The target is a YlxR domain-containing protein from Actinomycetes.

Target sequence: MSGRTHARVCPERTCVGCRERAAKSDLLRIVVIEGECVPDDRGTLPGRGAYVHPALVCFDLAVRRRAFPRAFRAQGPLDTAAARRYVEQAAP

Starting nanobody, numbered sequentially: EVQLVESGGGLVQPGRSLTLSCAASGFESGFDFAGWYRQAPGKQRELVAAILKKLTFYADSVKGRFTISRDNAKNSIYLQMNSLRPEDTALYYCAADTDDEDYDYWGQGTQVTVSS

All structures and effects on binding here are computed rather than measured.

What happens when the binder changes leucine 55 to phenylalanine, phenylalanine 57 to tyrosine, alanine 59 to leucine and glutamate 101 to glutamine? On the target, these respectively touch Arg64; cover Asp60, Leu61 and Arg64; graze Val57; and make a backbone hydrogen bond to Arg19.

Prediction: A large loss is expected, so the starting nanobody remains the working design. No reliable complex emerges, and no single edit can be blamed.

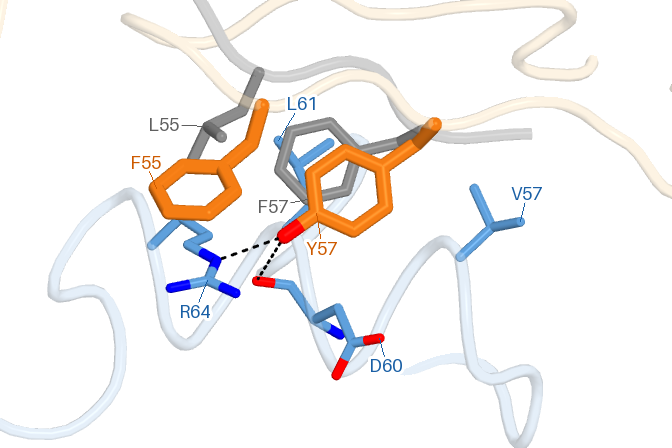
Phenylalanine 57 to tyrosine and leucine 55 to phenylalanine near target Asp60, Leu61 and Arg64, with old side chains gray, new ones orange and target residues blue. Dashes in these pictures mark polar contacts in a single prediction; the text follows the consensus of the predictions, so the two can differ.

How does a candidate with leucine 55 to valine and aspartate 104 to phenylalanine fare? Leu55 rests against target Arg64, while Asp104 has no lasting contact.

Prediction: It is expected to be a stronger binder and becomes the working design. Val55 still meets Arg64, Phe104 lies against target Arg19, and binder Glu101 gains a salt bridge to target Arg65. An aromatic ring against arginine plausibly helps, though neither edit is tested alone.

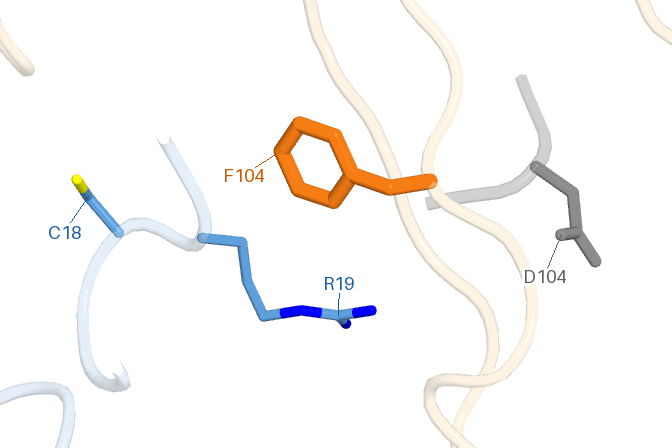
Aspartate 104 to phenylalanine near target Cys18 and Arg19.

What about phenylalanine 57 to leucine with aspartate 100 to glycine? Phe57 covers target Asp60, Leu61 and Arg64, while Asp100 has no regular partner.

Prediction: Computed binding is about unchanged, and neither edit is kept. Leu57 retains Asp60 and Leu61, which may suffice, although binder Glu101 loses its bridge to target Arg65.

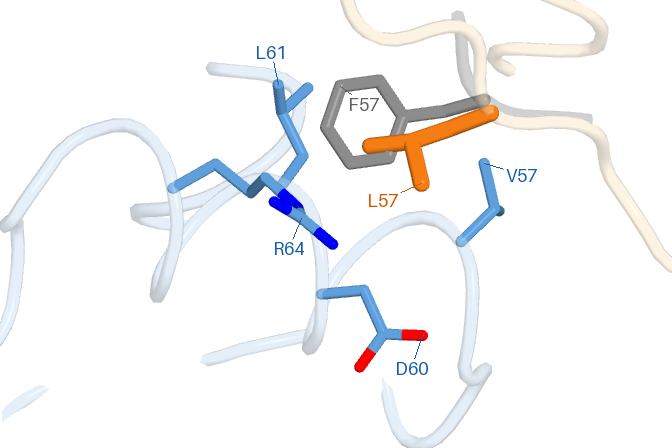
Phenylalanine 57 to leucine beside target Asp60, Leu61 and Arg64.

What follows from tyrosine 58 to histidine and aspartate 97 to tyrosine? Tyr58 brushes target Val57, and Asp97 forms salt bridges with target Arg19 and Arg65.

Prediction: The pair is predicted to weaken binding greatly and is dropped. No dependable pose appears. A bulky ring at 97 may crowd the arginines, but His58 could also contribute.

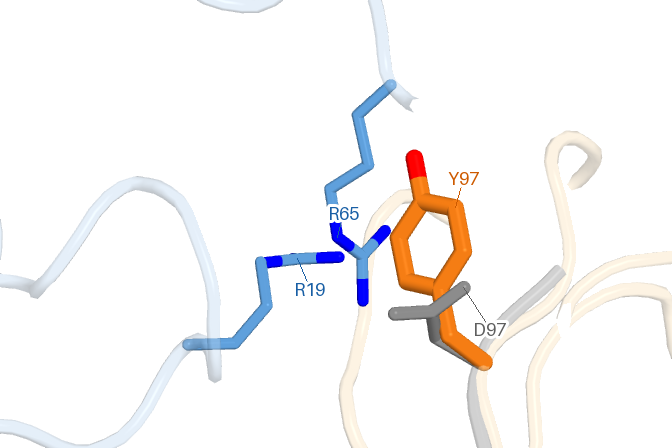
Aspartate 97 to tyrosine, overlaid on the earlier pose, near target Arg19 and Arg65.

What does phenylalanine 57 to leucine do alone, at this CDR2 contact with target Asp60, Leu61 and Arg64?

Prediction: Binding is expected to stay similar, and the working design stands. Leucine again gives up Arg64, suggesting that the ring's extra reach along the helix adds little.

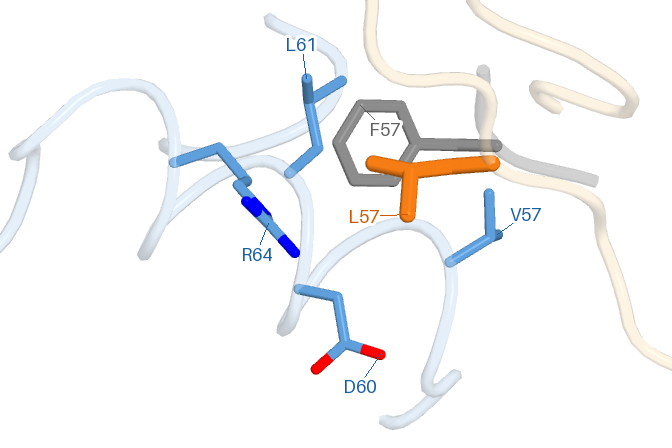
Phenylalanine 57 to leucine with target Val57, Asp60, Leu61 and Arg64.

How do phenylalanine 33 to glutamate and phenylalanine 57 to isoleucine fare? Both rings touch target Leu61, with Phe33 also reaching target Arg65, and Phe57 target Asp60 and Arg64.

Prediction: This is a large predicted loss, and the candidate is discarded. It yields no trustworthy complex. Placing a charge against nonpolar Leu61 is probably costly, though isoleucine's share is unknown.

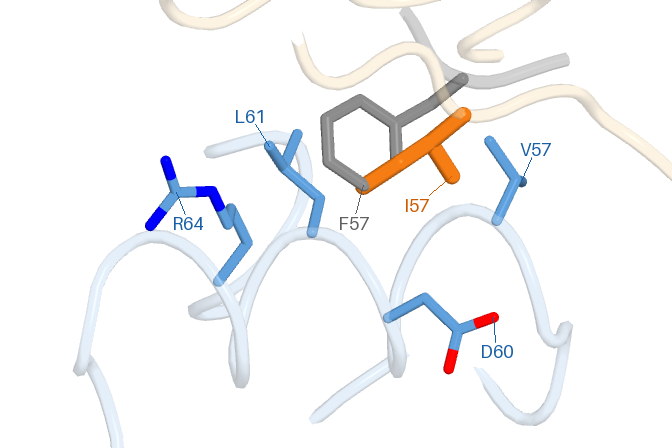
Phenylalanine 57 to isoleucine near target Asp60, Leu61 and Arg64.

What if the only edit is phenylalanine 33 to methionine, replacing the CDR1 ring that lies on target Leu61 and Arg65?

Prediction: A much weaker binder is expected, so Phe33 stays. Met33 holds only Leu61. Binder Ala50 replaces binder Leu52 against Leu61, and binder Glu101 loses its Arg65 bridge. In this design, the ring may help position Arg65.

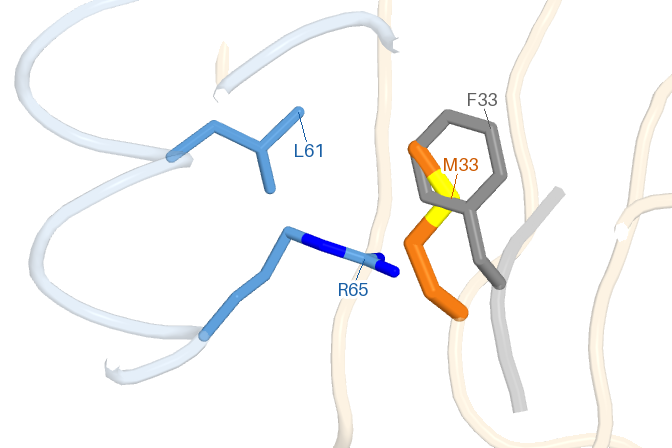
Phenylalanine 33 to methionine beside target Leu61 and Arg65.

What comes of lysine 53 to arginine and aspartate 97 to asparagine? Lys53 skims target Arg64, while Asp97 pairs with target Arg19 and Arg65.

Prediction: Modelled binding hardly moves, and neither edit is adopted. Arg53 puts positive charge near Arg64, Asn97 has no stable contact, and binder Glu101 loses bridges to target Arg65 and Arg70. Binder Asp102 picks up a bridge to Arg19, perhaps compensating.

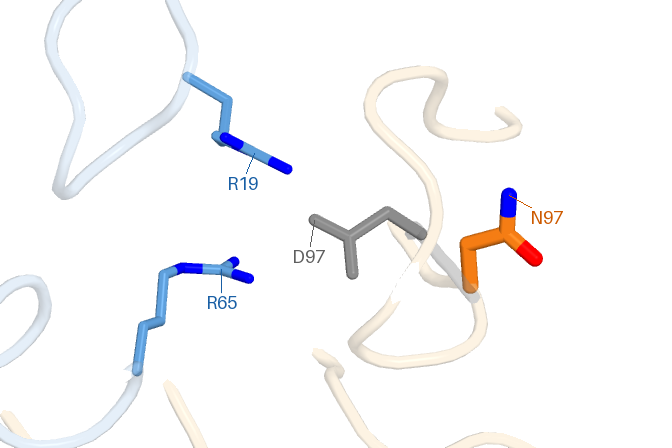
Aspartate 97 to asparagine near target Arg19 and Arg65.

What about combining phenylalanine 33 to methionine, alanine 50 to leucine, leucine 52 to aspartate and tyrosine 58 to leucine? Phe33 and Leu52 share target Leu61 and Arg65, Leu52 also meets target Arg64, and Ala50 and Tyr58 graze target Leu61 and Val57 respectively.

Prediction: Binding is predicted to weaken sharply, and all four are dropped. No convincing pose forms, possibly because the nonpolar cover over Leu61 is disturbed in several places.

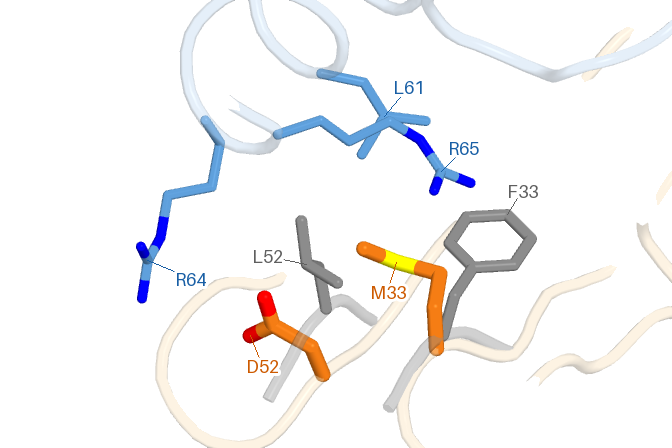
Phenylalanine 33 to methionine and leucine 52 to aspartate, overlaid on the earlier pose, near target Leu61, Arg64 and Arg65.

How does the binder respond to aspartate 32 to glutamate, phenylalanine 57 to leucine, aspartate 97 to alanine and aspartate 100 to glycine? Asp32 and Asp100 lack steady partners, Phe57 covers target Asp60, Leu61 and Arg64, and Asp97 bridges target Arg19 and Arg65.

Prediction: A predicted gain makes this the working design. Glu32 stays unengaged, Leu57 keeps Asp60 and Leu61, and Ala97 and Gly100 touch the target only lightly. Binder Leu52 leaves Leu61. In CDR3, Glu101 trades its Arg19 bond and Arg65 bridge for a backbone hydrogen bond to Arg65, while binder Asp102 meets Arg19 and bridges target Arg70. Smaller residues may let the loop resettle, but no edit can take sole credit.

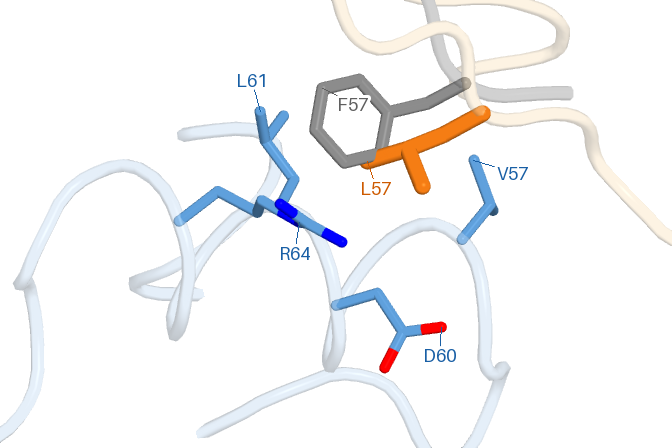
Phenylalanine 57 to leucine alongside target Asp60, Leu61 and Arg64.

What happens with phenylalanine 33 to methionine plus threonine 98 to leucine? Phe33 contacts target Leu61 and Arg65, and Thr98 just reaches Arg65.

Prediction: Little change is expected, and the working design stays. Met33 now keeps both contacts and the Leu98 backbone bonds to Arg65, though binder Trp106 leaves target Glu20. Methionine's effect apparently depends on its surroundings.

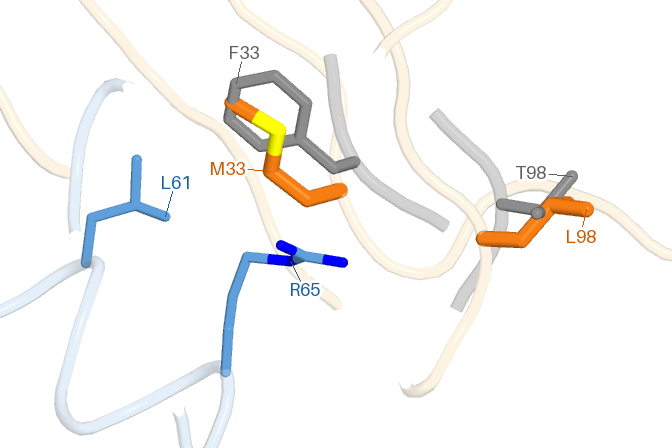
Phenylalanine 33 to methionine and threonine 98 to leucine near target Leu61 and Arg65.

What does glycine 100 to tyrosine do, where the glycine only brushes target Arg65 and Arg70?

Prediction: The candidate is expected to be a weaker binder, so Gly100 remains. Tyr100 hydrogen-bonds to target Val16 and Arg19 and leans on Arg19 and Arg65. However, binder Phe33 and Glu101 lose contacts with Arg65, and binder Asp102 stops packing against Arg19. The new contacts seem to displace more useful ones.

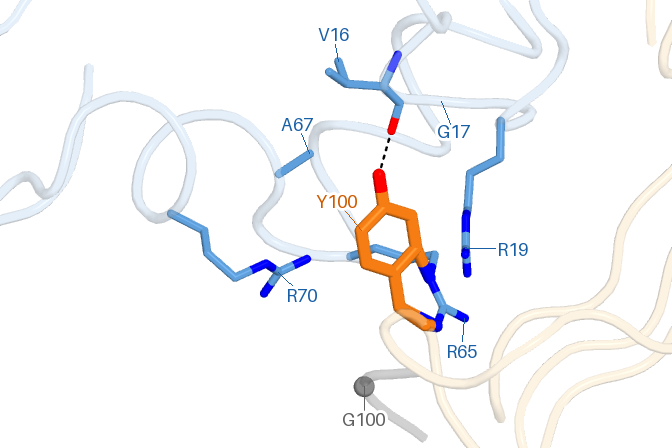
Glycine 100 to tyrosine, with the old binder overlaid on the new pose, near target Val16, Arg19, Arg65 and Arg70.

How about leucine 52 to valine, shortening a CDR2 side chain that rests on target Arg64 and Arg65?

Prediction: This edit is predicted to strengthen binding and is carried forward. Val52 touches the same arginines, so the contacts do not explain the gain; a compact side chain may simply fit better.

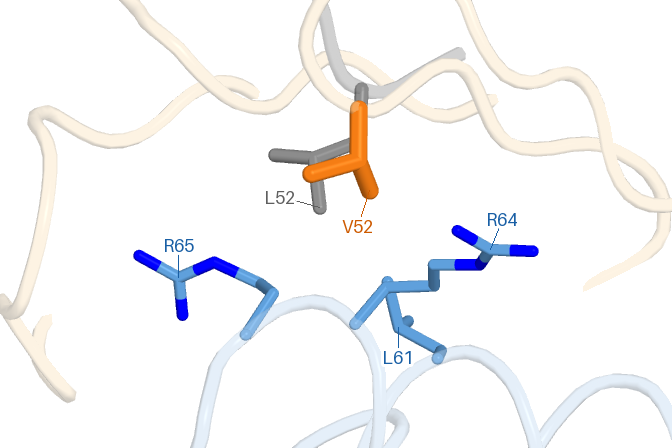
Leucine 52 to valine beside target Leu61, Arg64 and Arg65.

What follows from threonine 98 to alanine, given that the Thr98 backbone now hydrogen-bonds to target Arg65?

Prediction: Computed binding holds level, and Thr98 is retained. Alanine makes the same backbone bond, so the side chain probably matters little.

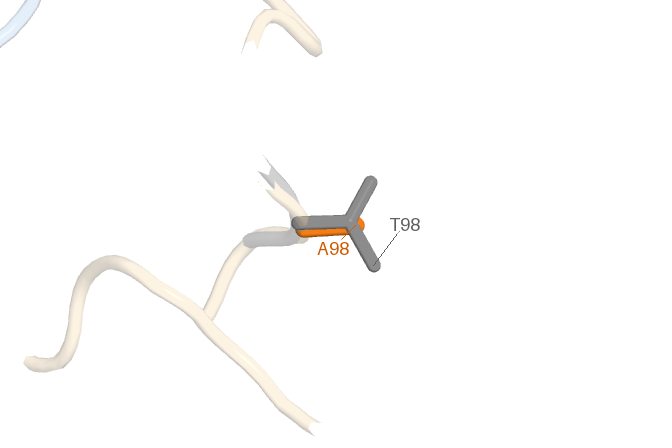
Threonine 98 to alanine on the binder.

What about valine 52 to asparagine with aspartate 99 to tyrosine? Val52 sits against target Arg64 and Arg65, while Asp99 grazes Arg65.

Prediction: A large predicted loss rules out the pair, which gives no reliable pose. Polarity at 52, or a ring replacing an acid near Arg65, could be responsible.

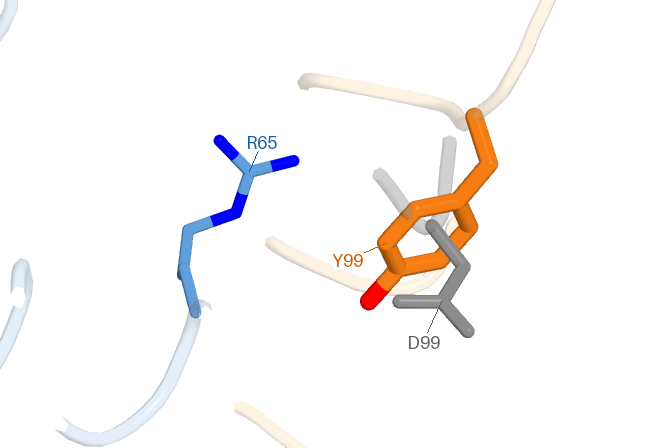
Aspartate 99 to tyrosine, overlaid on the earlier pose, near target Arg65.

How do serine 29 to threonine, valine 55 to glutamate, aspartate 99 to glutamate and glutamate 101 to aspartate fare together? Ser29 has no lasting contact, Val55 touches target Arg64, Asp99 skims target Arg65, and the Glu101 backbone bonds to Arg65.

Prediction: Comparable binding is expected, and none is kept. Contacts persist and Glu55 adds a salt bridge to Arg64, whose benefit may be offset by the cost of shedding water.

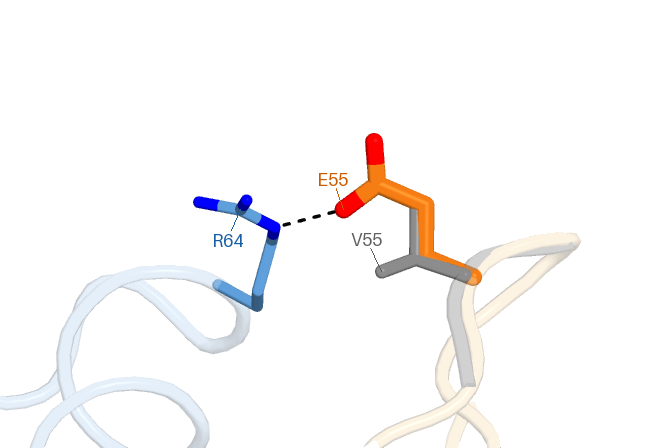
Valine 55 to glutamate beside target Arg64.

What does leucine 57 to tyrosine do at the contact with target Asp60 and Leu61?

Prediction: It is predicted to weaken binding, so Leu57 stays. Tyr57 keeps both contacts and adds target Arg64. Since phenylalanine matches leucine in an earlier design, the hydroxyl may be what fits poorly.

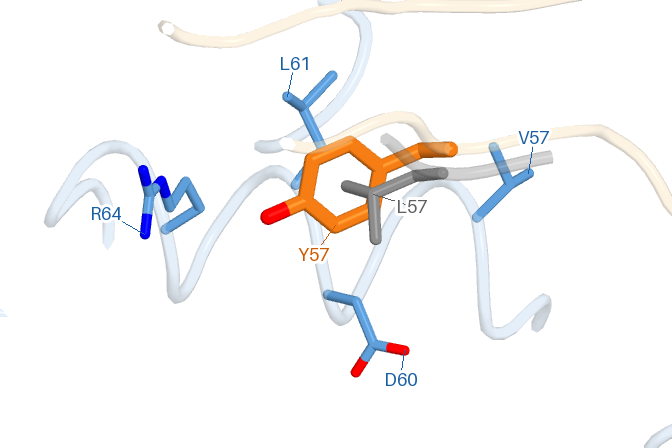
Leucine 57 to tyrosine near target Asp60, Leu61 and Arg64.

What comes of glycine 100 to glutamine and aspartate 102 to glutamine? Gly100 grazes target Arg65 and Arg70, while Asp102 bridges Arg70 and holds target Arg19 through packing and a backbone bond.

Prediction: This is expected to be a far weaker binder and is set aside. Gln100 finds no steady partner, and Gln102 merely rests on Arg70. Binder Phe104 gains Arg65, while binder Ala50 loses target Leu61. Lost charge, reduced loop flexibility or both may explain it.

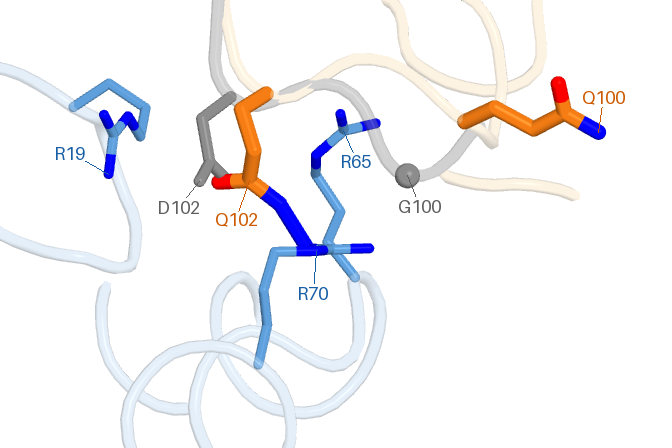
Aspartate 102 to glutamine and glycine 100 to glutamine near target Arg19, Arg65 and Arg70.

What happens with valine 52 to tyrosine and leucine 57 to valine? Val52 meets target Arg64 and Arg65, and Leu57 meets target Asp60 and Leu61.

Prediction: The predicted loss is large, and neither edit is kept. Both positions retain their partners, and binder Val57 adds target Val57. Yet binder Thr98 and Glu101 lose their backbone bonds to Arg65, and binder Asp102 its bridge to target Arg70. Bulk at 52 may dislodge CDR3, though that edit is not isolated.

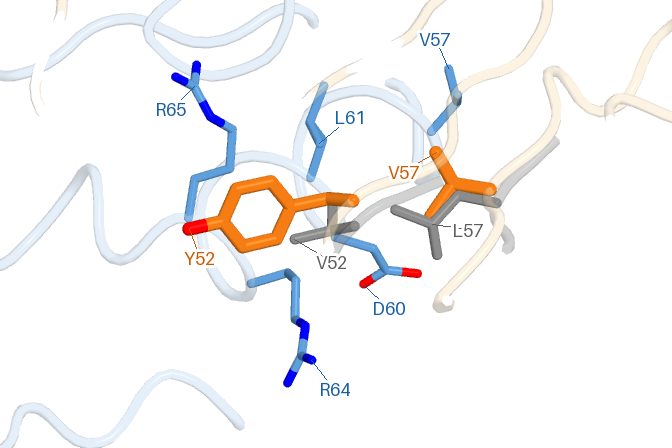
Leucine 57 to valine and valine 52 to tyrosine near target Asp60, Leu61, Arg64 and Arg65.

The best design overall is expected to be a much stronger binder than the start. It carries aspartate 32 to glutamate, leucine 52 to valine, leucine 55 to valine, phenylalanine 57 to leucine, aspartate 97 to alanine, aspartate 100 to glycine and aspartate 104 to phenylalanine.

Final sequence: EVQLVESGGGLVQPGRSLTLSCAASGFESGFEFAGWYRQAPGKQRELVAAIVKKVTLYADSVKGRFTISRDNAKNSIYLQMNSLRPEDTALYYCAAATDGEDYFYWGQGTQVTVSS

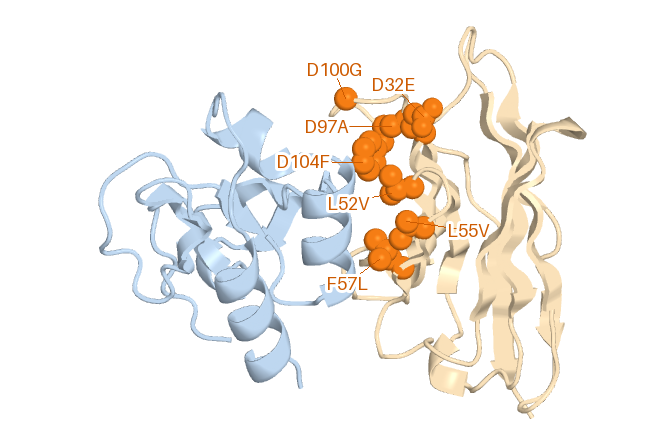
The final complex, with the target pale blue, the binder pale orange and side chains that differ from the start as orange spheres.

Against the target helix bearing Asp60, Leu61, Arg64 and Arg65, the predictions favor a nonpolar binder surface: phenylalanine at 33, compact valine at 52, and leucine or phenylalanine at 57. Position 55 appears to accept valine or glutamate. Around target Arg19, Arg65 and Arg70, they favor a CDR3 with small residues at 97 and 100, backbone hydrogen bonds from 98 and 101, an acid at 102 and an aromatic ring at 104. The binder's framework residues Tyr37, Arg45, Leu47 and Trp106 hold target Cys18, Glu20 and Val57, with alternatives untested.

The predictions disfavor tyrosine at binder positions 57 and 100 and make methionine at 33 a risk. Less certainly, because the edits come in groups, they argue against charge at 33, polar or bulky residues at 52, rings at 97 or 99, and removing the acid at 102.